The binder covers a largely helical surface of the uncharacterized acetyltransferase L280 from Acanthamoeba polyphaga mimivirus, where nonpolar side chains lie among polar and charged ones. It is a nanobody, numbered sequentially along its chain rather than by an antibody scheme. All structures and binding effects here are predicted; none are measured.

Target sequence: MTNITVLEQLMQSFLSEYTFSNRDYFQIKSEPPKFDPDIILSKTFQNKYGICMDLNYAFSHVLKKHGFNCYLVKAFEKKSDGQFYDIYHLTIIVIINGCKYLADVGFGKYFSKPVILKNGVTVDKIRVEVPNMKNNENIYNILSHNKFIVQIKDSPLLSISDINDNYQNFFKAGPYDLPLCRKPYDRIYDQKVGDYIIPQKVEK

Starting binder: QLQLVESGGGLVQAGGSMRLSCAASGSISKYSMGWHRQAPGKQRELVAAILFGRPSYDDSVKGRFTISRDNTKNTVYLQMNSLKVEDTAVYYCARSRILDPDYDYWGQGTQVTVSS

This is the structural model for those sequences.
Amino acid sequence: MTNITVLEQLMQSFLSEYTFSNRDYFQIKSEPPKFDPDIILSKTFQNKYGICMDLNYAFSHVLKKHGFNCYLVKAFEKKSDGQFYDIYHLTIIVIINGCKYLADVGFGKYFSKPVILKNGVTVDKIRVEVPNMKNNENIYNILSHNKFIVQIKDSPLLSISDINDNYQNFFKAGPYDLPLCRKPYDRIYDQKVGDYIIPQKVEK
Amino acid sequence: QLQLVESGGGLVQAGGSMRLSCAASGSISKYSMGWHRQAPGKQRELVAAILFGRPSYDDSVKGRFTISRDNTKNTVYLQMNSLKVEDTAVYYCARSRILDPDYDYWGQGTQVTVSS
Repeated sequence: MTNITVLEQLMQSFLSEYTFSNRDYFQIKSEPPKFDPDIILSKTFQNKYGICMDLNYAFSHVLKKHGFNCYLVKAFEKKSDGQFYDIYHLTIIVIINGCKYLADVGFGKYFSKPVILKNGVTVDKIRVEVPNMKNNENIYNILSHNKFIVQIKDSPLLSISDINDNYQNFFKAGPYDLPLCRKPYDRIYDQKVGDYIIPQKVEK
Repeated sequence: QLQLVESGGGLVQAGGSMRLSCAASGSISKYSMGWHRQAPGKQRELVAAILFGRPSYDDSVKGRFTISRDNTKNTVYLQMNSLKVEDTAVYYCARSRILDPDYDYWGQGTQVTVSS
């Protein structure tokens, strides 16, 4: 099997076993939780659910265990006025033979396969656009069915402190800051359906 | 319960070659398989792993060691060439679910001793 085929198999397996869930957000009592790598990895691998930072951080460790070269980057959403804003999403870039691939298992929607980060390329209904090709600022717009999903900024997060700040900012956000902070949202990828579904018998 | 049994270890002079085998009592086709080693007084370290026929190696053995698997025989191999004294260790075969951070089954180990 090629490196891309193995990455796809790992993604499909992870997405089918792990649930995207924001339930912990609604259980905060007073202080936003800290991003402690050992605790986050242990919880995520044991409980098999989490938000983007839990899932993509855990999956990045799975990838590194299997010898993949990968790192975490931030992604941003677009408001109706066209301005970008931080949704505190972290995702994974994987480098294979000098090419960059998006390997997102923590968005809870849209992504099921590696997406090559090249301008104008479409993989399984996910299209990549590089804005301002002349500047080459390592920025990728990700679309699905002509709908803007996120903008990826290819600038690696190198420290746990940066991840912790991002994590705490998500848990500090309110329902008017982020749609994901408004109500419970659980999703798992079903390989038979070929899409994300609401998990059956999920405990709150 | 899955059992992993290593064989093929022994004494070899520096520059020589040796092939280790790991026989599994059940199917390994859906798992990551790894060879680890532990030298006296040192921590156990991953040397080579194989997932779906894709090998990966620690830098200290890259180009000298080759991991392979035969899923029809439920067996994993480690071909060790250009052996060095510092390769002396007990070598362990281990299995991991592809998404797990740790290995869940371990063999008893086979001693490899490289003499100068």

Each variant is made from, and compared with, the parent sequence, meaning the best design so far.

## Variant 1

What do p.Arg54Met in CDR2 and p.Leu99Asn in CDR3 do together?

Prediction: They are expected to hurt. Met54 keeps the arginine's packing but loses its hydrogen bonds to target Asn3 and the His66 backbone. Asn99 hydrogen-bonds to target Ser13 and Tyr18 but no longer rests against Glu17. Either swap could be responsible.

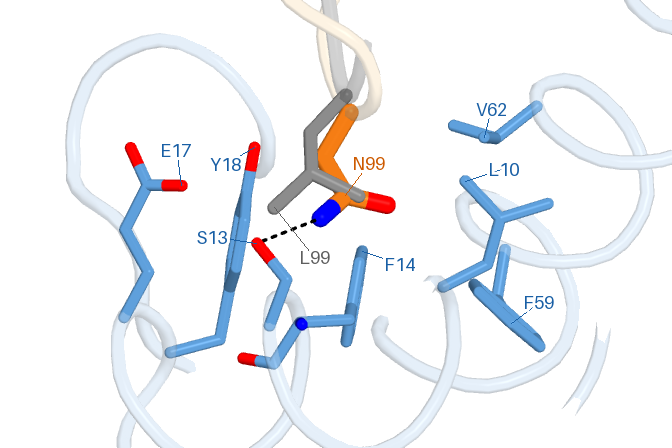
The p.Leu99Asn swap, old side chain gray and new orange, with target residues including Ser13, Phe14 and Glu17 in blue. Each close-up shows one of several predicted models, with close polar atoms joined by dashes; the text goes by what most predictions agree on, which may be fewer bonds.

## Variant 2

How does p.Leu51Ser in CDR2 fare with p.Tyr103Asp in CDR3?

Prediction: This variant is far less likely to bind, by the model. Binder Leu51 lies against target Val6, Leu10 and His66, and binder Tyr103 against target Lys65. The variant cannot be placed reliably, so lost packing is only a possible cause.

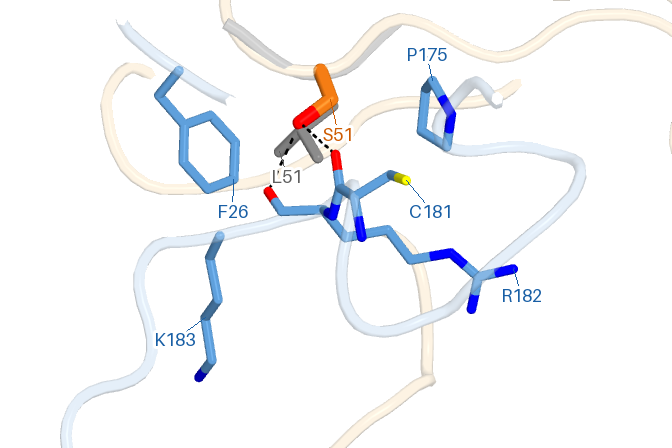
The p.Leu51Ser swap, with the old binder overlaid on the new pose, near target Phe26, Pro175 and Arg182.

## Variant 3

What follows from p.Leu99Ala alone?

Prediction: It is predicted to be very harmful. Leu99 fits against target Ser13, Phe14 and Glu17, and with alanine no dependable binding arrangement emerges. A methyl group is probably too small to cover this patch.

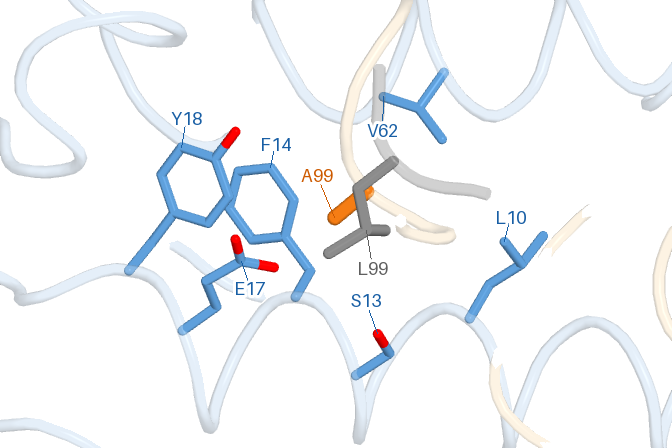
The p.Leu99Ala swap beside target Ser13, Phe14 and Glu17.

## Variant 4

What is the effect of p.Pro55Thr in CDR2 with p.Pro101Ile in CDR3?

Prediction: The pair is predicted to be harmless, without benefit, and is not kept. Position 55 makes no consistent target contact either way. Ile101 extends proline's contact with target Phe45 to His61 and Val62, but CDR2 loses some packing against target Asn3 and Val6, perhaps offsetting that.

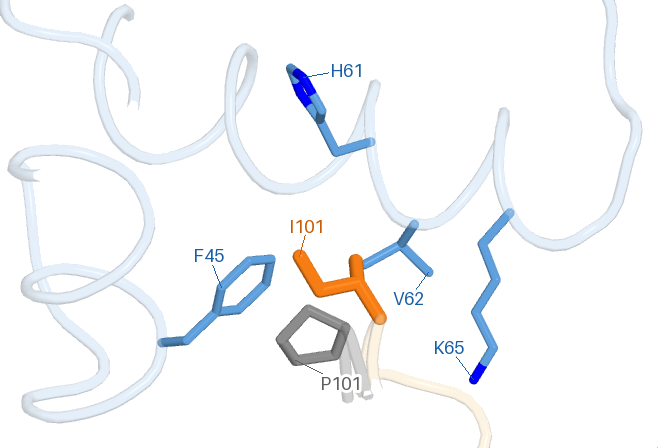
The p.Pro101Ile swap with target Phe45, His61, Val62 and Lys65.

## Variant 5

What happens when CDR2 takes p.Phe52Leu and p.Ser56Asn?

Prediction: The swaps are expected to help, and both enter the parent sequence. Leu52 meets target Met1, Val6 and Gln9, as phenylalanine does. Asn56 settles against target His66 and Gly67, which serine only grazes. Its longer reach may explain the gain, though the pair does not isolate it.

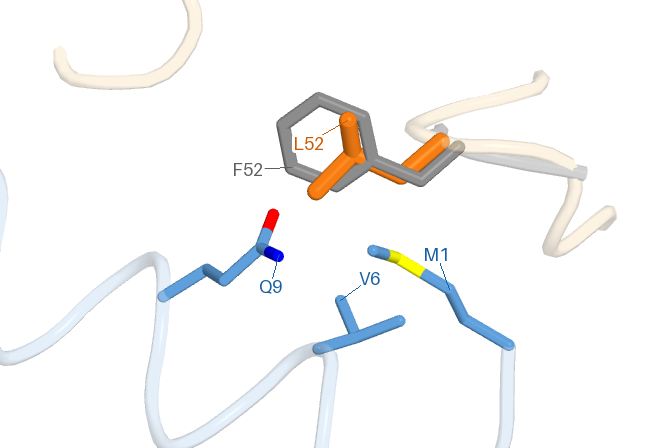
The p.Phe52Leu swap beside target Met1, Val6 and Gln9.

## Variant 6

How do p.Arg54Leu in CDR2 and p.Ile98Phe in CDR3 affect the design?

Prediction: By the model, they make it less likely to bind. Phe98 retains isoleucine's contacts with target Leu10 and His66. Leu54 still packs, but cannot supply arginine's hydrogen bonds to target Asn3 and the His66 and Gly67 backbone. That seems the likelier cost, despite a new bond from binder Asn56 to target His66.

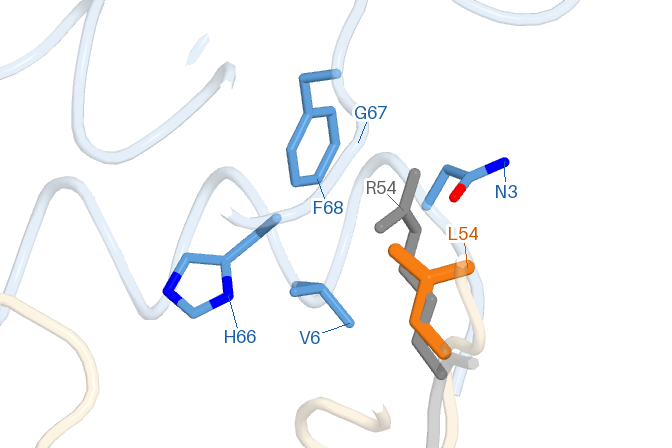
The p.Arg54Leu swap with target Asn3, Val6, His66 and Phe68.

## Variant 7

What if p.Arg54Leu is paired with p.Asn56Ser?

Prediction: This combination is expected to hurt badly. Position 54 loses its hydrogen bonds and its contact with target Phe68, while Ser56 scarcely reaches target His66 and Gly67. Binder Leu52 also leaves target Met1 and Gln9, suggesting that much of CDR2 loosens.

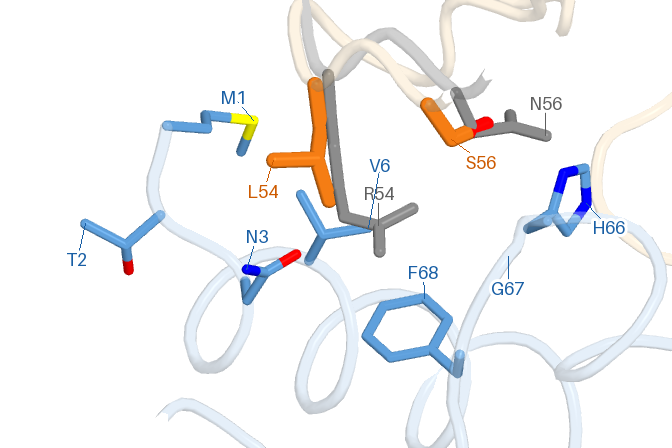
The p.Arg54Leu and p.Asn56Ser swaps near target Asn3, His66, Gly67 and Phe68.

## Variant 8

What comes of p.Ser32Thr in CDR1 plus p.Leu51Ala in CDR2?

Prediction: The pair is predicted to be helpful and is carried forward. Thr32, like serine, only brushes the target. Ala51 gives up leucine's packing against target Val6, Leu10 and His66. Binder Leu52 takes over from Ile98 against target Leu10, and binder Asn56 gains a hydrogen bond to the target His66 backbone. These mixed changes do not clearly explain the gain.

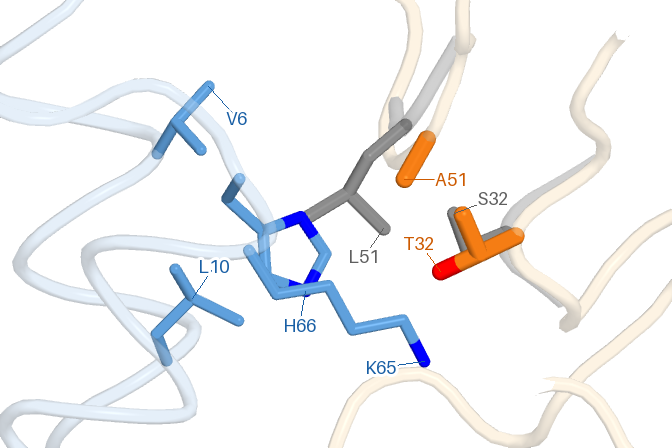
The p.Leu51Ala and p.Ser32Thr swaps with target Val6, Leu10, Lys65 and His66.

## Variant 9

How does the design respond to p.Pro101Leu in CDR3?

Prediction: It is more likely to bind, by the model, and becomes the parent sequence. Proline meets only target Phe45, whereas leucine also reaches His61, Val62 and Lys65. Binder Ile98 regains target Leu10 as well. Leucine appears to fill nonpolar space that proline leaves open.

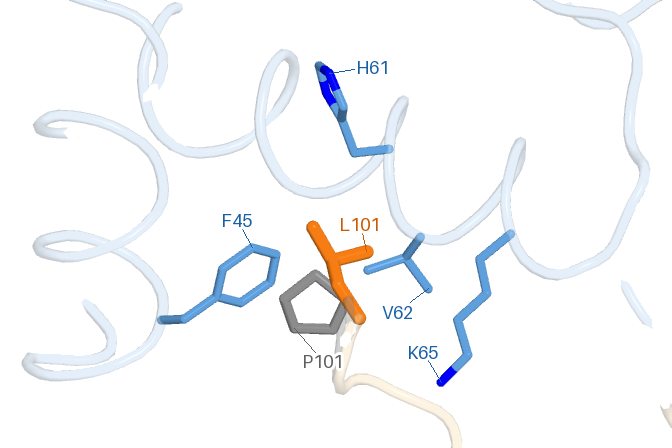
The p.Pro101Leu swap beside target Phe45, His61, Val62 and Lys65.

## Variant 10

What do the CDR3 swaps p.Ile98Asp and p.Asp102Glu bring?

Prediction: They are predicted to be very harmful. Binder Ile98 contacts target Leu10 and His66, while binder Asp102 merely skims target Lys65. The variant has no trustworthy placement. A charge beside nonpolar target Leu10 is a plausible but unproven cause.

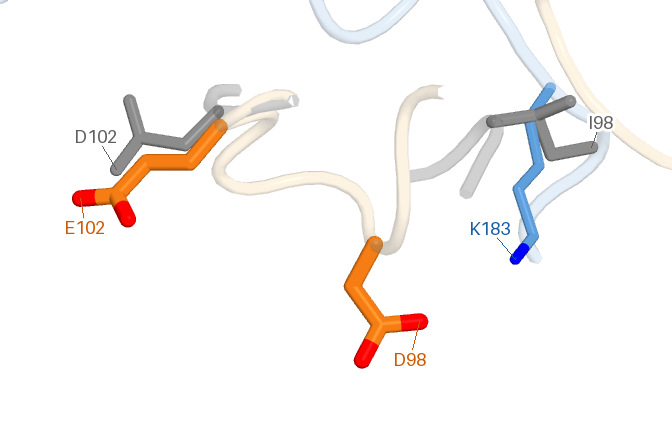
The p.Ile98Asp and p.Asp102Glu swaps, with the old binder overlaid on the new pose, near target Lys183.

## Variant 11

What happens with p.Leu101Trp and p.Tyr103Trp in CDR3?

Prediction: The model makes this variant much less likely to bind. Trp103 stays against target Lys65, like tyrosine. Trp101 keeps target Phe45 and reaches Leu41, but abandons His61, Val62 and Lys65. Its ring may be too large for leucine's niche, although either swap could contribute.

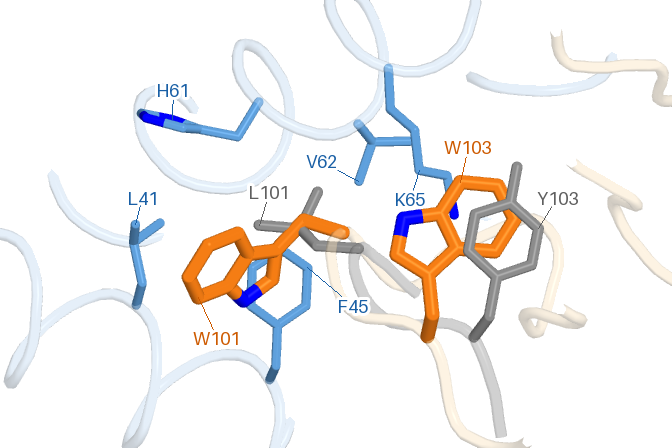
The p.Leu101Trp and p.Tyr103Trp swaps with target Leu41, Phe45 and Lys65.

## Variant 12

How does p.Leu52Met in CDR2 compare?

Prediction: It is expected neither to help nor to hurt, so leucine stays. Methionine preserves the contacts with target Val6 and Leu10 and adds Met1, which apparently contributes little.

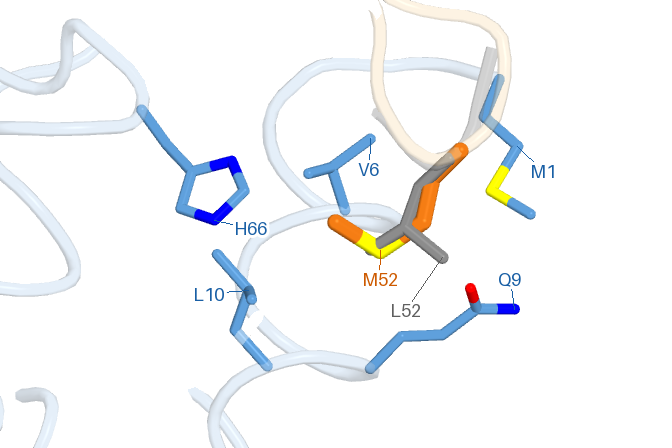
The p.Leu52Met swap near target Met1, Val6 and Leu10.

## Variant 13

What does p.Leu52Phe do at the same position?

Prediction: The swap is predicted to be harmless, but gains nothing and is set aside. The ring adds target Met1 and Gln9 to leucine's contacts, while binder Ile98 shifts its packing from target Leu10 to His66. This tolerance hints that p.Ser56Asn drives the gain in variant 5, though the surrounding sequence differs.

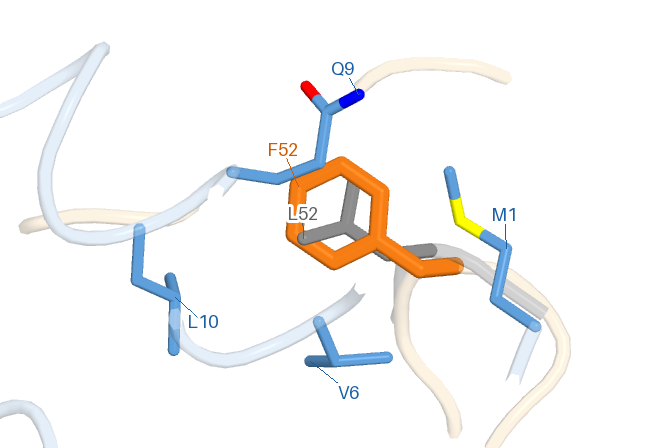
The p.Leu52Phe swap with target Met1, Val6, Gln9 and Leu10.

## Variant 14

What results from p.Arg54Tyr in CDR2 with p.Ser96Trp in CDR3?

Prediction: They are expected to hurt severely. Arg54 hydrogen-bonds to target Asn3 and His66, and binder Ser96 to target Lys65. Bulky rings may disrupt these polar links, but the variant's position is too uncertain to tell.

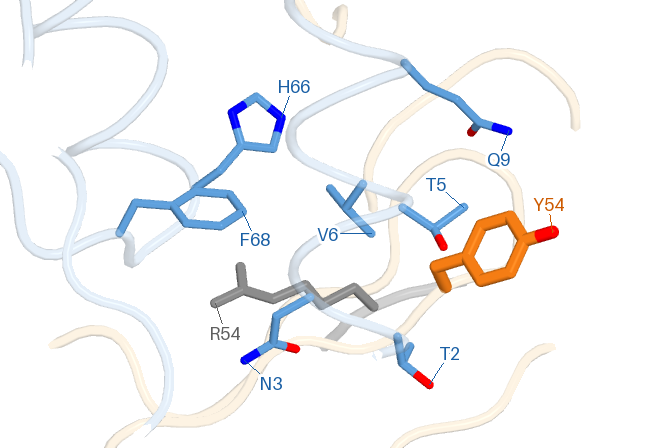
The p.Arg54Tyr swap near target Asn3, Val6, His66 and Phe68.

## Variant 15

How do p.Arg97His and p.Leu101Ile fare in CDR3?

Prediction: Together they are predicted to be harmful. His97 loses arginine's salt bridge to target Glu17, and Ile101 lacks leucine's contact with target Lys65. Removing the arginine from beside positively charged target Lys48 seemingly fails to compensate.

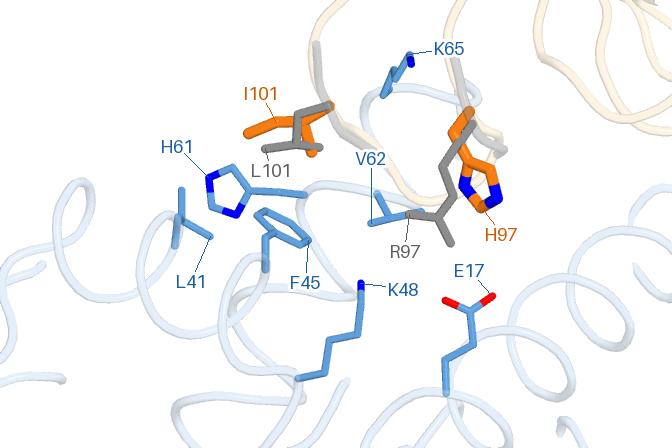
The p.Leu101Ile and p.Arg97His swaps with target Glu17, Phe45, Lys48 and Lys65.

## Variant 16

What is the effect of p.Leu52Trp in CDR2 with p.Arg97Tyr in CDR3?

Prediction: The design is less likely to bind, by the model. Trp52 adds contacts with target Met1 and Gln9. Tyr97 trades the salt bridge to target Glu17 for a hydrogen bond and packing, while binder Ile98, Leu99 and Leu101 lose some contact. Since position 52 tolerates other nonpolar residues, the lost charge pair is the likelier cause, though tryptophan is untested alone.

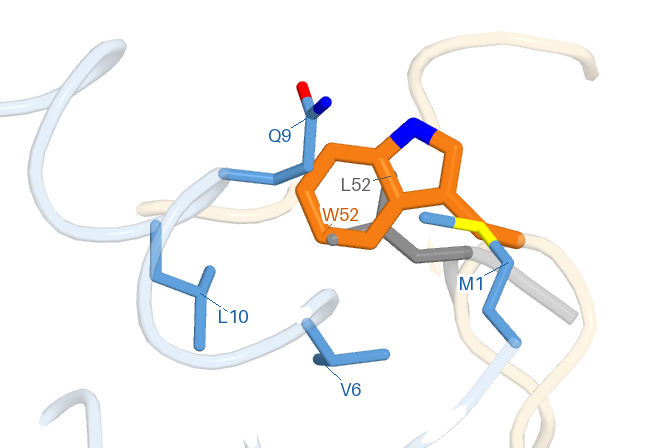
The p.Leu52Trp swap beside target Met1, Val6, Gln9 and Leu10.

## What the target favors

The best design is variant 9, carrying p.Ser32Thr, p.Leu51Ala, p.Phe52Leu, p.Ser56Asn and p.Pro101Leu. By the model, it is far more likely to bind than the starting binder, and its interface is confidently predicted.

Final sequence: QLQLVESGGGLVQAGGSMRLSCAASGSISKYTMGWHRQAPGKQRELVAAIALGRPNYDDSVKGRFTISRDNTKNTVYLQMNSLKVEDTAVYYCARSRILDLDYDYWGQGTQVTVSS

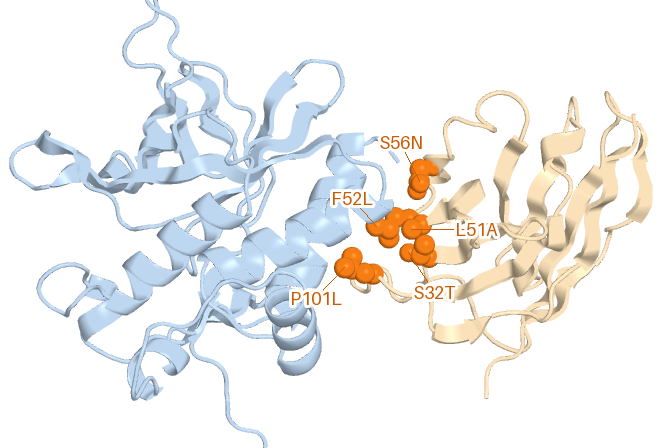
The whole final complex, target pale blue and binder pale orange, with side chains that differ from the start as orange spheres.

The predictions most clearly favor two binder leucines, each supported by a single swap: Leu99 against target Ser13, Phe14 and Glu17, and Leu101 against target Phe45, His61, Val62 and Lys65.

Paired swaps suggest keeping arginine at binder position 54 for hydrogen bonds to target Asn3 and His66, arginine at 97 opposite target Glu17, and asparagine at 56 beside target His66 and Gly67. They also point to a nonpolar residue at binder position 98, and to retaining binder Ser96 and Tyr103 around target Lys65. Binder position 52 accepts leucine, methionine or phenylalanine, and 51 can be as small as alanine, at least alongside Thr32.

The predictions disfavor shrinking binder Leu99 to alanine and, with less certain attribution, replacing either arginine, placing aspartate at 98 or 103, or putting tryptophan at 96 or 101.